The target is a fibrinogen C-terminal domain-containing protein from Pteriomorphia.

Target sequence: MENNLHTKFKKENENVTKFLVENFTETLENKLTCFSHSTLISGVDCADILKRCPNTRGKDGVYNIMNVIHKKKAVYCDMTTGNGGWTVIQRRVNGSVDFYRNWTEYKNGFGFADHEYWIGNDMLHSLTALNSQELRVDMERFNGEQAYAVYSSFSVGDEASKYSLQVDGYSGTAE

Starting binder sequence: MSRSDGLFDVVAIEYDPDDPSLSIVDVVVVPRERVREAAEEYRRRYGPRVFVAAIPEDLPLFMLFFLDAPVTVRIRRR

Structure prediction before any mutation:
């Protein structure tokens, strides 16, 4: 009886200590990481990164995001436009990356987050599955003329749905 | 490029920077190896106001990508 009680009490103390250490370590790592290079900062999307690390405001660049399955993906974050927190899902600059790709390549993504890329349809579904996202498209013609479109609701279905598109709430310069 | 046995929709899009609505002018379905040829034909046929995009046949048309112009597409939760 005495050994049984002692063992139970010791195990409960060990569990509490492990819980506290894990939470403290996670909190400290999050705070310290916010002041490291952007490629060492992570979150579920760029808005999450900005919320957890407000010092990233105005620091556009490549960050890592993680989906529900803990797959890490480098993306470009726009931490400047409006209130920031934009996850770039496609970027075209000079045509250096070939966008004539097949289903598997569009599913997984291609290109380079610091240049031209497609994020991947699986990641896009993961980012939009729980909450519809605001979508912004900025376009520039070769003569420097610019235009934009904003949609207040955007989501993409999973592969089984063939990445079905749901978009609504257009505002901007076009219909 | 990996083996792509799929077909591609090559889409000619009229786009005005002052009114960035999409107007699909023409579509042709071709195998991967003929995508560039079809795109060049559309540029010749419809002139400089047309952008050409190519996607696998099964992808949603809204995900058309302006291959010939700088574009940034981004999302944000509210």
């Amino acid at each position: 009886m005495e050994n049984n009680l002692h063992t139970k009490f010791k195990k409960e103390n060990e569990n509490v200590t492990k819980f506290l250490v894990e939470n403290f370590t996670e909190t400290l790592e999050n705070k310290l990481t916010c002041f490291s290079h952007s490629t060492l900062i992570s979150g579920v999307d760029c808005a999450d990164i900005l919320k957890r690390c407000p010092n990233t405001r105005g620091k556009d660049g490549v960050y890592n995001i993680m989906n529900v399955i803990h797959k890490k993906k480098a993306v470009y974050c726009d931490m400047t436009t409006g209130n920031g927190g934009w996850t770039v899902i496609q970027r075209r600059v000079n045509g250096s990356v070939d966008f004539y790709r097949n289903w598997t390549e569009y599913k997984n993504g291609f290109g380079f987050a610091d240049h031209e890329y497609w994020i991947g349809n699986d990641m896009l579904h993961s980012l939009t599955a729980l909450n519809s996202q605001e979508l912004r498209v900025d376009m520039e013609r070769f003569n420097g003329e610019q235009a934009y479109a904003v949609y207040s609701s955007f989501s993409v279905g999973d592969e089984a749905s063939k990445y079905s598109l749901q978009v609504d709430g257009y505002s901007g310069t076009a219909e | 490029m990996s083996r792509s046995d799929g077909l591609f929709d090559v889409v000619a899009i009229e786009y005005d920077p002052d009114d960035p609505s999409l107007s699909i002018v023409d579509v042709v379905v071709v195998p991967r190896e003929r995508v560039r040829e079809a795109a060049e034909e559309y540029r010749r046929r419809y002139g400089p106001r047309v952008f050409v995009a190519a996607i696998p046949e099964d992808l949603p048309l809204f995900m058309l990508f302006f291959l010939d112009a700088p574009v940034t597409v981004r999302i944000r939760r509210r």

Every structure here is computed, and every change in binding is a prediction rather than a measurement.

## Position 65

Q: What does F to V at position 65 of the binder do?

A: The mutant ties with the incumbent, here the starting design, in silico and is not kept. In this loop, F only grazes target Q90, while V rests against target F99. The aromatic ring seems dispensable.

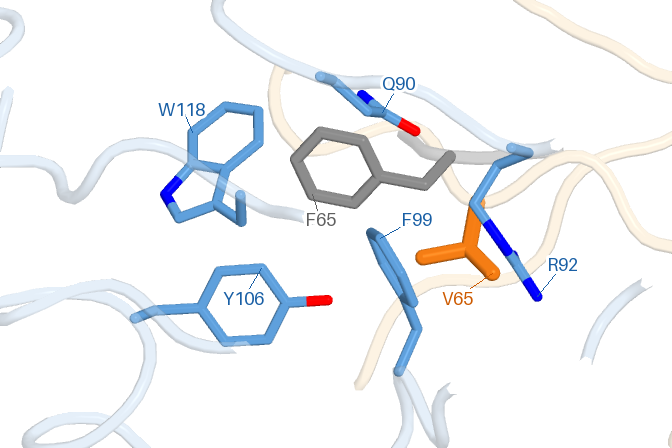
F to V at position 65 near target Q90 and F99, with the old side chain gray, the new one orange and target residues blue. In every panel, a dashed line is a polar contact in that particular model; only those that persist from model to model count as bonds in the text.

## Position 75

Q: How does I to V at position 75 fare?

A: Predicted binding is about the same, so I stays. The shorter side chain loses target L127 and L135, but this fourth-strand residue keeps its backbone hydrogen bond to target T87 and its packing against I89, Q133 and F154, which apparently suffice.

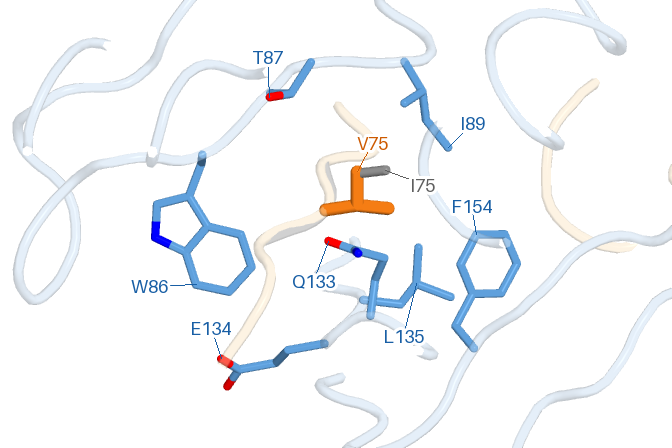
I to V at position 75, with target T87, I89, L135 and F154.

## Positions 32 and 77

Q: What about R to I at position 32 with R to G at position 77?

A: The predicted effect is neutral, and neither is kept. Helix position 32 gives up a salt bridge to target D98 and a hydrogen bond to Y100's backbone, but still touches Y100. Strand position 77 loses its salt bridge to target D45 while keeping a backbone bond to Q133.

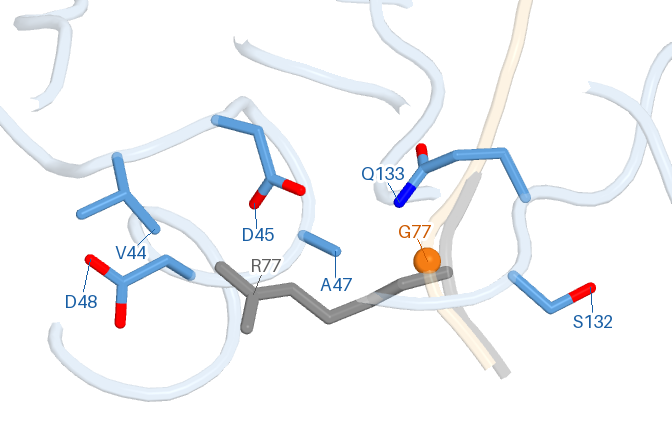
R to G at position 77, with target D45 and Q133.

## Positions 76 and 77

Q: And R to F at position 76 with R to N at position 77?

A: The mutant draws level in silico, leaving the incumbent in place. F76 trades a salt bridge to target E134 and a hydrogen bond to G84 for packing against A47. N77 hydrogen-bonds to target D45 in place of a salt bridge. Both retain their backbone bonds, which may matter more than charge.

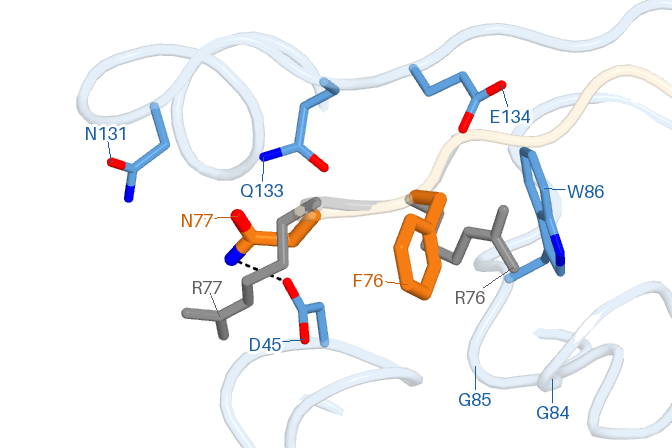
R to F at position 76 and R to N at position 77, with target D45, W86 and E134.

## Positions 67 and 71

Q: What follows from L to A at position 67 with V to A at position 71?

A: Predicted binding holds steady, and neither carries forward. Loop position 67 loses target Y100, and strand position 71 shifts its packing from target R92 to M139. Both still bond to R92 through their backbones, which needs no large side chain.

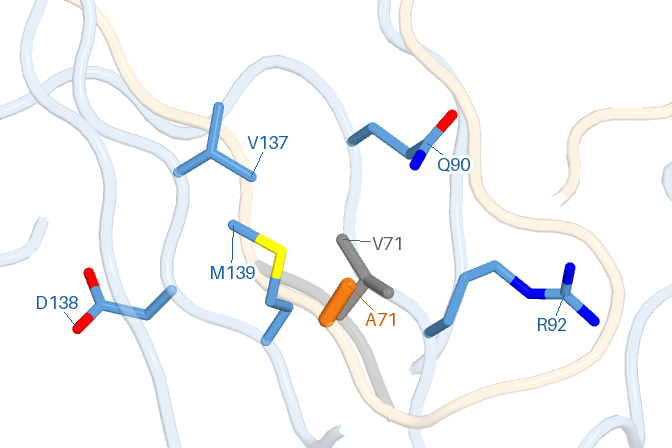
V to A at position 71, with target R92 and M139.

## Position 71

Q: What does V to G at position 71 do?

A: It makes no real difference in silico, so V remains. Packing against target R92 disappears while the backbone pairing survives, suggesting that the main chain does the work here.

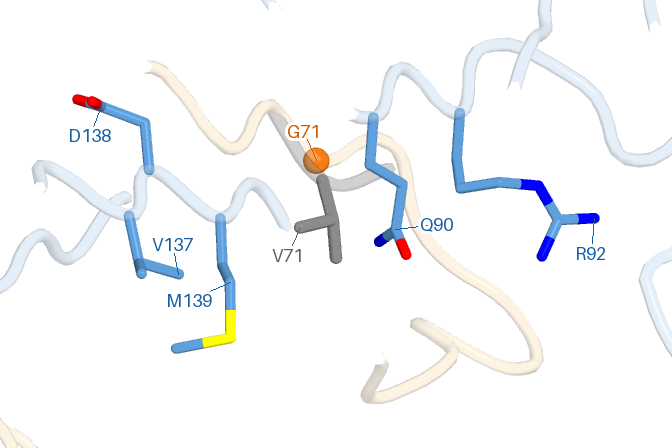
V to G at position 71 beside target R92.

## Position 67

Q: How does L to Y at position 67 compare?

A: The predicted effect is negligible, and L is retained. Y only brushes target R92, losing both the backbone bond to it and the contact with target Y100. Neither seems essential at this position.

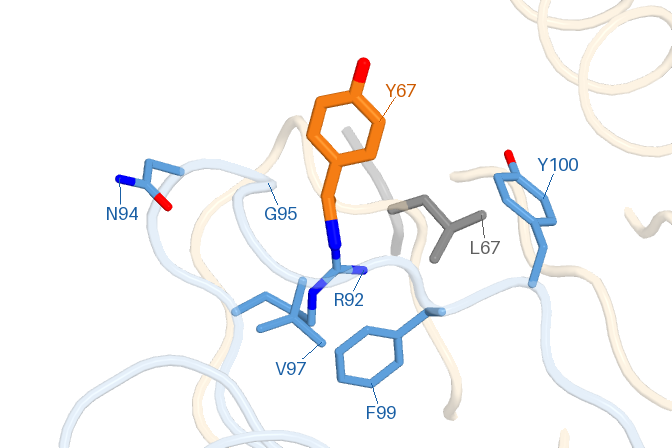
L to Y at position 67, with target R92 and Y100.

## Positions 48 and 73

Q: What about P to D at position 48 with V to I at position 73?

A: The mutant outperforms in silico and becomes the incumbent. Binder D48, in a loop, skims target F142 as well as R141, which P also skimmed. I73 keeps V's strand pairing and packing against target I89, Q90 and V137. Its extra carbon may fill that space better, but neither mutation can be credited alone.

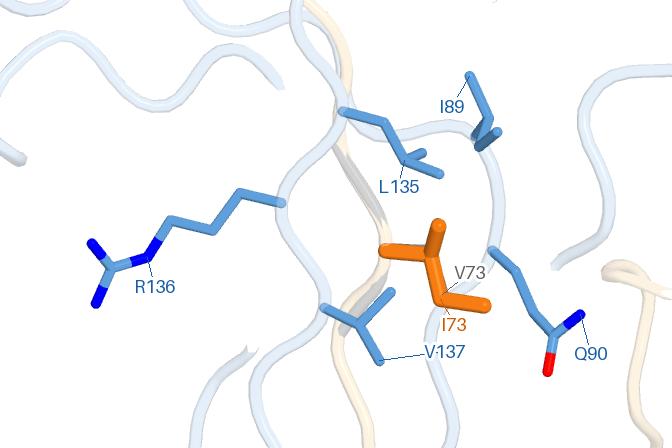
V to I at position 73, with target I89, Q90 and V137.

## Position 32

Q: What does R to I at position 32 do alone?

A: It is predicted to weaken binding and is dropped. I still touches target Y100 but cannot form the salt bridge to D98, and binder L22 loses target M139. The mutation was tolerated earlier alongside another, so its cost seems to depend on context.

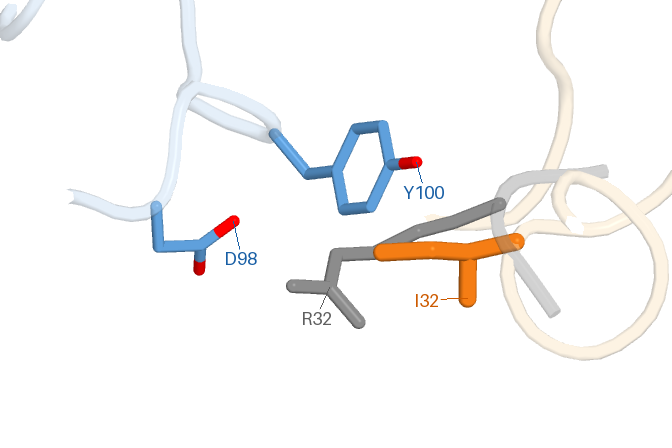
R to I at position 32, with target D98 and Y100.

## Positions 60 and 63

Q: How does P to K at position 60 fare with M to Q at position 63?

A: The predicted effect is strongly negative, and both are discarded. Binder P60 lay against target W103 and Y163, while M63 had no consistent partner. The mutant cannot be placed reliably on the target. Polar residues may suit this aromatic patch poorly, or losing proline may loosen the loop.

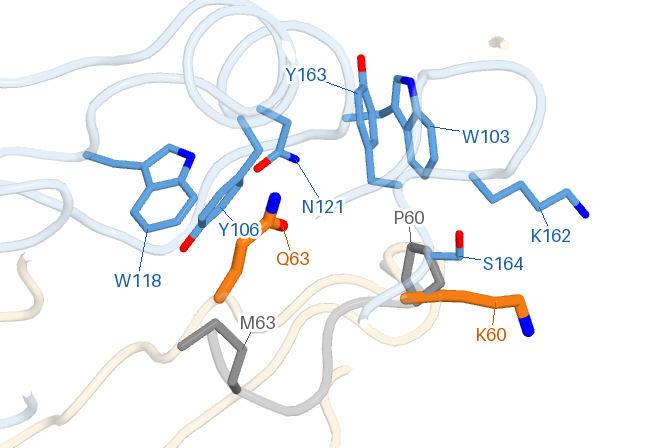
P to K at position 60 and M to Q at position 63, laid onto the incumbent's pose near target W103, W118 and Y163.

## Positions 61 and 74

Q: And L to A at position 61 with R to Y at position 74?

A: This mutant underperforms in silico and is set aside. Loop position 61 has no lasting target contact either way. Y74 keeps the strand pairing and hydrogen-bonds to target D138, but loses R's salt bridges to D78 and D138. Leaving those acids without a positive partner is the likely cost, though the mutations are not separated.

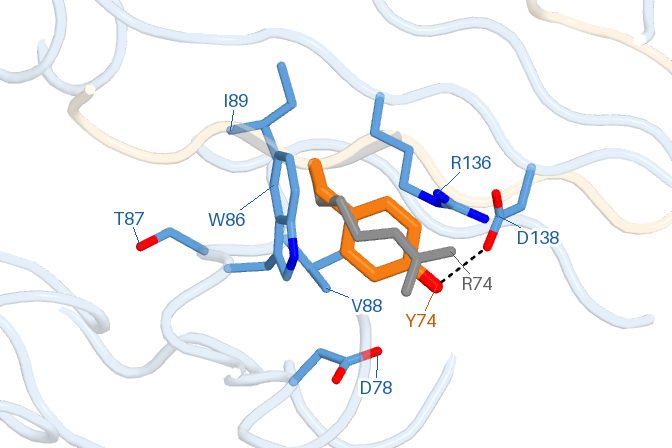
R to Y at position 74, with target D78, R136 and D138.

## Positions 19 and 56

Q: What comes of D to R at position 19 with P to A at position 56?

A: The pair is predicted to strengthen binding and joins the incumbent. Loop position 19 has no stable contact before or after, and strand position 56 loses a glancing one with target R101. Binder P20 moves from target G172 to Y148, but the contacts do not clearly explain the gain.

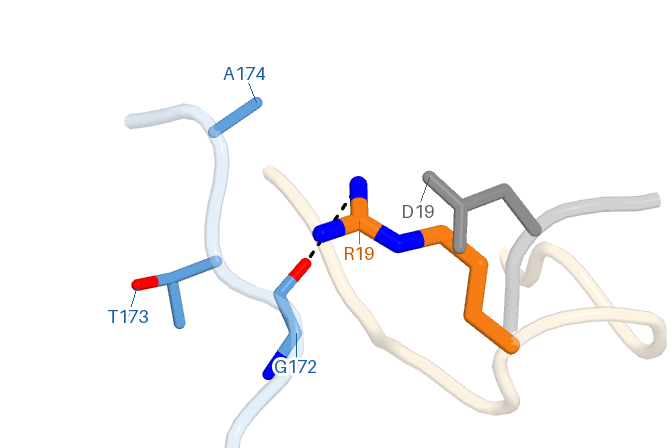
D to R at position 19 near target G172, T173 and A174.

## Position 59

Q: What does L to V at position 59 do?

A: The predicted effect is negative, so L stays. From its loop, L presses against target W103 and Y106, whereas V only grazes them. It is probably too short to cover these rings.

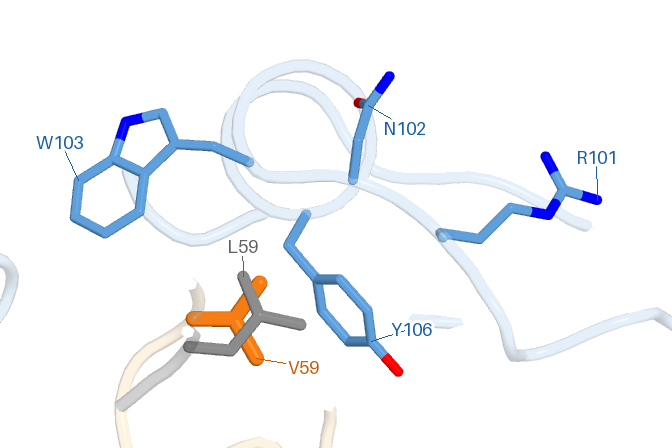
L to V at position 59, with target W103 and Y106.

## Positions 19 and 32

Q: What about R to D at position 19 with R to A at position 32?

A: Together they underperform in silico and are not kept. The restored binder D19 just reaches target T173, and binder P20 loses target Y148. A32 has little of R's contact with target Y100. Either mutation could be responsible.

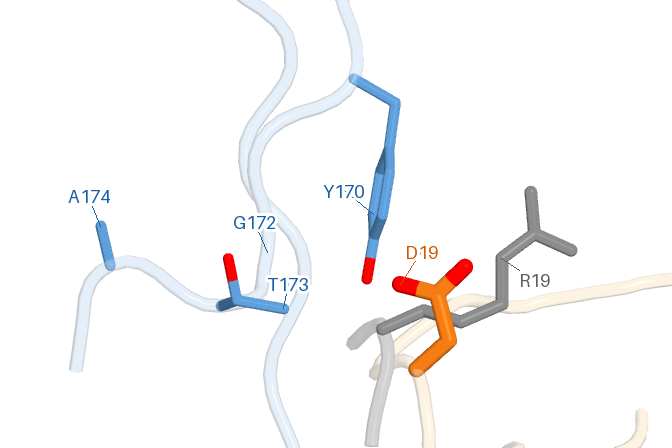
R to D at position 19, with target Y170 and T173.

## Positions 32 and 59

Q: How does R to K at position 32 fare with L to K at position 59?

A: Binding is predicted to weaken, and the incumbent stands. K32 still lies against target Y100. K59 hydrogen-bonds to target R101's backbone and touches N102 and Y106, but loses W103. As with V, poorer coverage of that ring may be the cost, although position 32 could contribute.

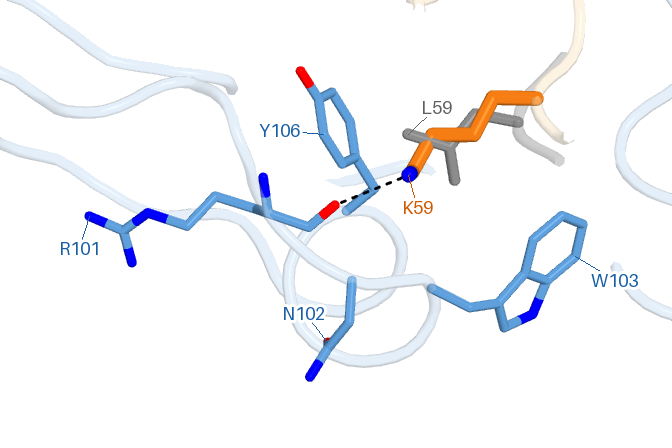
L to K at position 59, with target R101, W103 and Y106.

## Position 62

Q: What does F to W at position 62 do?

A: W outperforms in silico and is carried forward. This loop residue keeps target W118, L124 and L165, and exchanges I89, L135 and F154 for V156 and Y163. It also hydrogen-bonds to Y163's backbone. A larger ring with an NH donor plausibly suits a hydrophobic pocket that has an available backbone carbonyl.

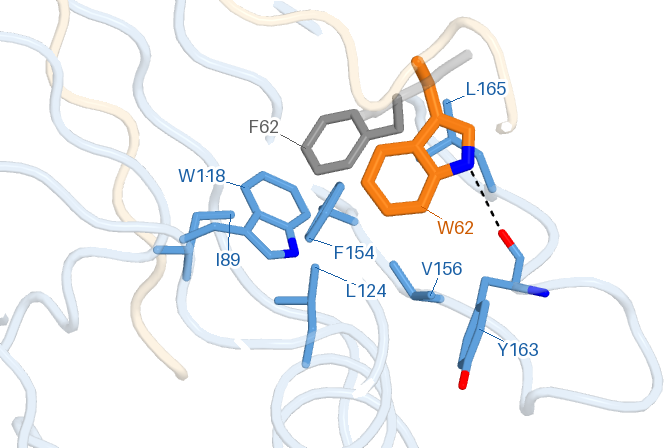
F to W at position 62, with target W118, V156, Y163 and L165.

## Positions 15 and 61

Q: And Y to E at position 15 with L to R at position 61?

A: The predicted effect is positive, and both are kept. E15, in the first strand, retains target A147 but loses Y's packing and backbone bond with R141. Position 61 still has no regular partner. Binder P20 and L22 gain backbone bonds to target V150 and Y151, so the benefit may be indirect, and its source is unresolved.

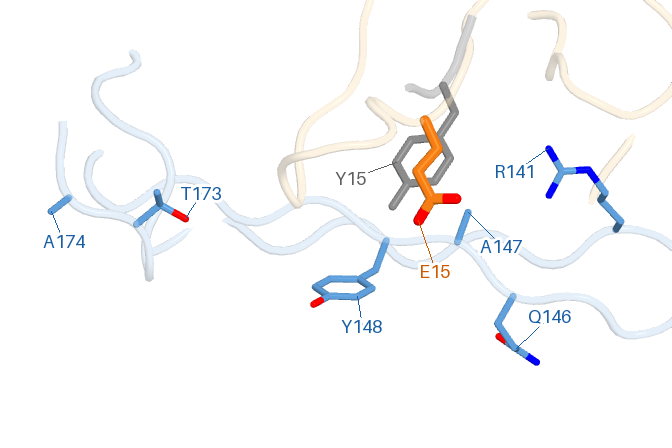
Y to E at position 15, with target R141 and A147.

## The resulting design

The best design overall carries E15, R19, D48, A56, R61, W62 and I73. It far outperforms the start in silico, and its interface is modelled with confidence.

Final binder sequence: MSRSDGLFDVVAIEEDPDRPSLSIVDVVVVPRERVREAAEEYRRRYGDRVFVAAIAEDLPRWMLFFLDAPVTIRIRRR

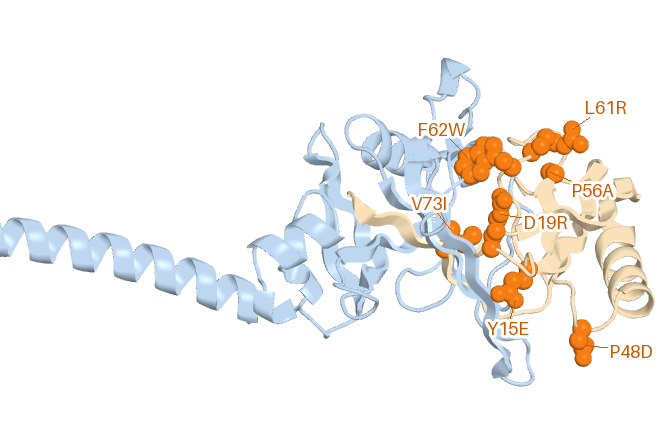
The final complex, with the target pale blue, the binder pale orange and side chains that differ from the start as orange spheres.

## What this target wants

The predictions favor a binder strand, positions 71 to 77, bonded through its backbone to the target's strands on either side. It takes branched hydrophobic residues at 73 and 75, and R at 74 facing target D78 and D138. Side chains at 71, 76 and 77 appear more forgiving.

In the preceding loop, they favor W at 62 in the hydrophobic pocket and L at 59 against target W103 and Y106, with P60 and M63 retained. They also favor R32 beside target Y100, and binder residues 20 to 22 lying along target V150 and Y151.

The predictions argue against shortening 59 or replacing R32. Less certainly, because these mutations came in pairs, they argue against a charge at 59, losing the charge at 74, and making both 60 and 63 polar.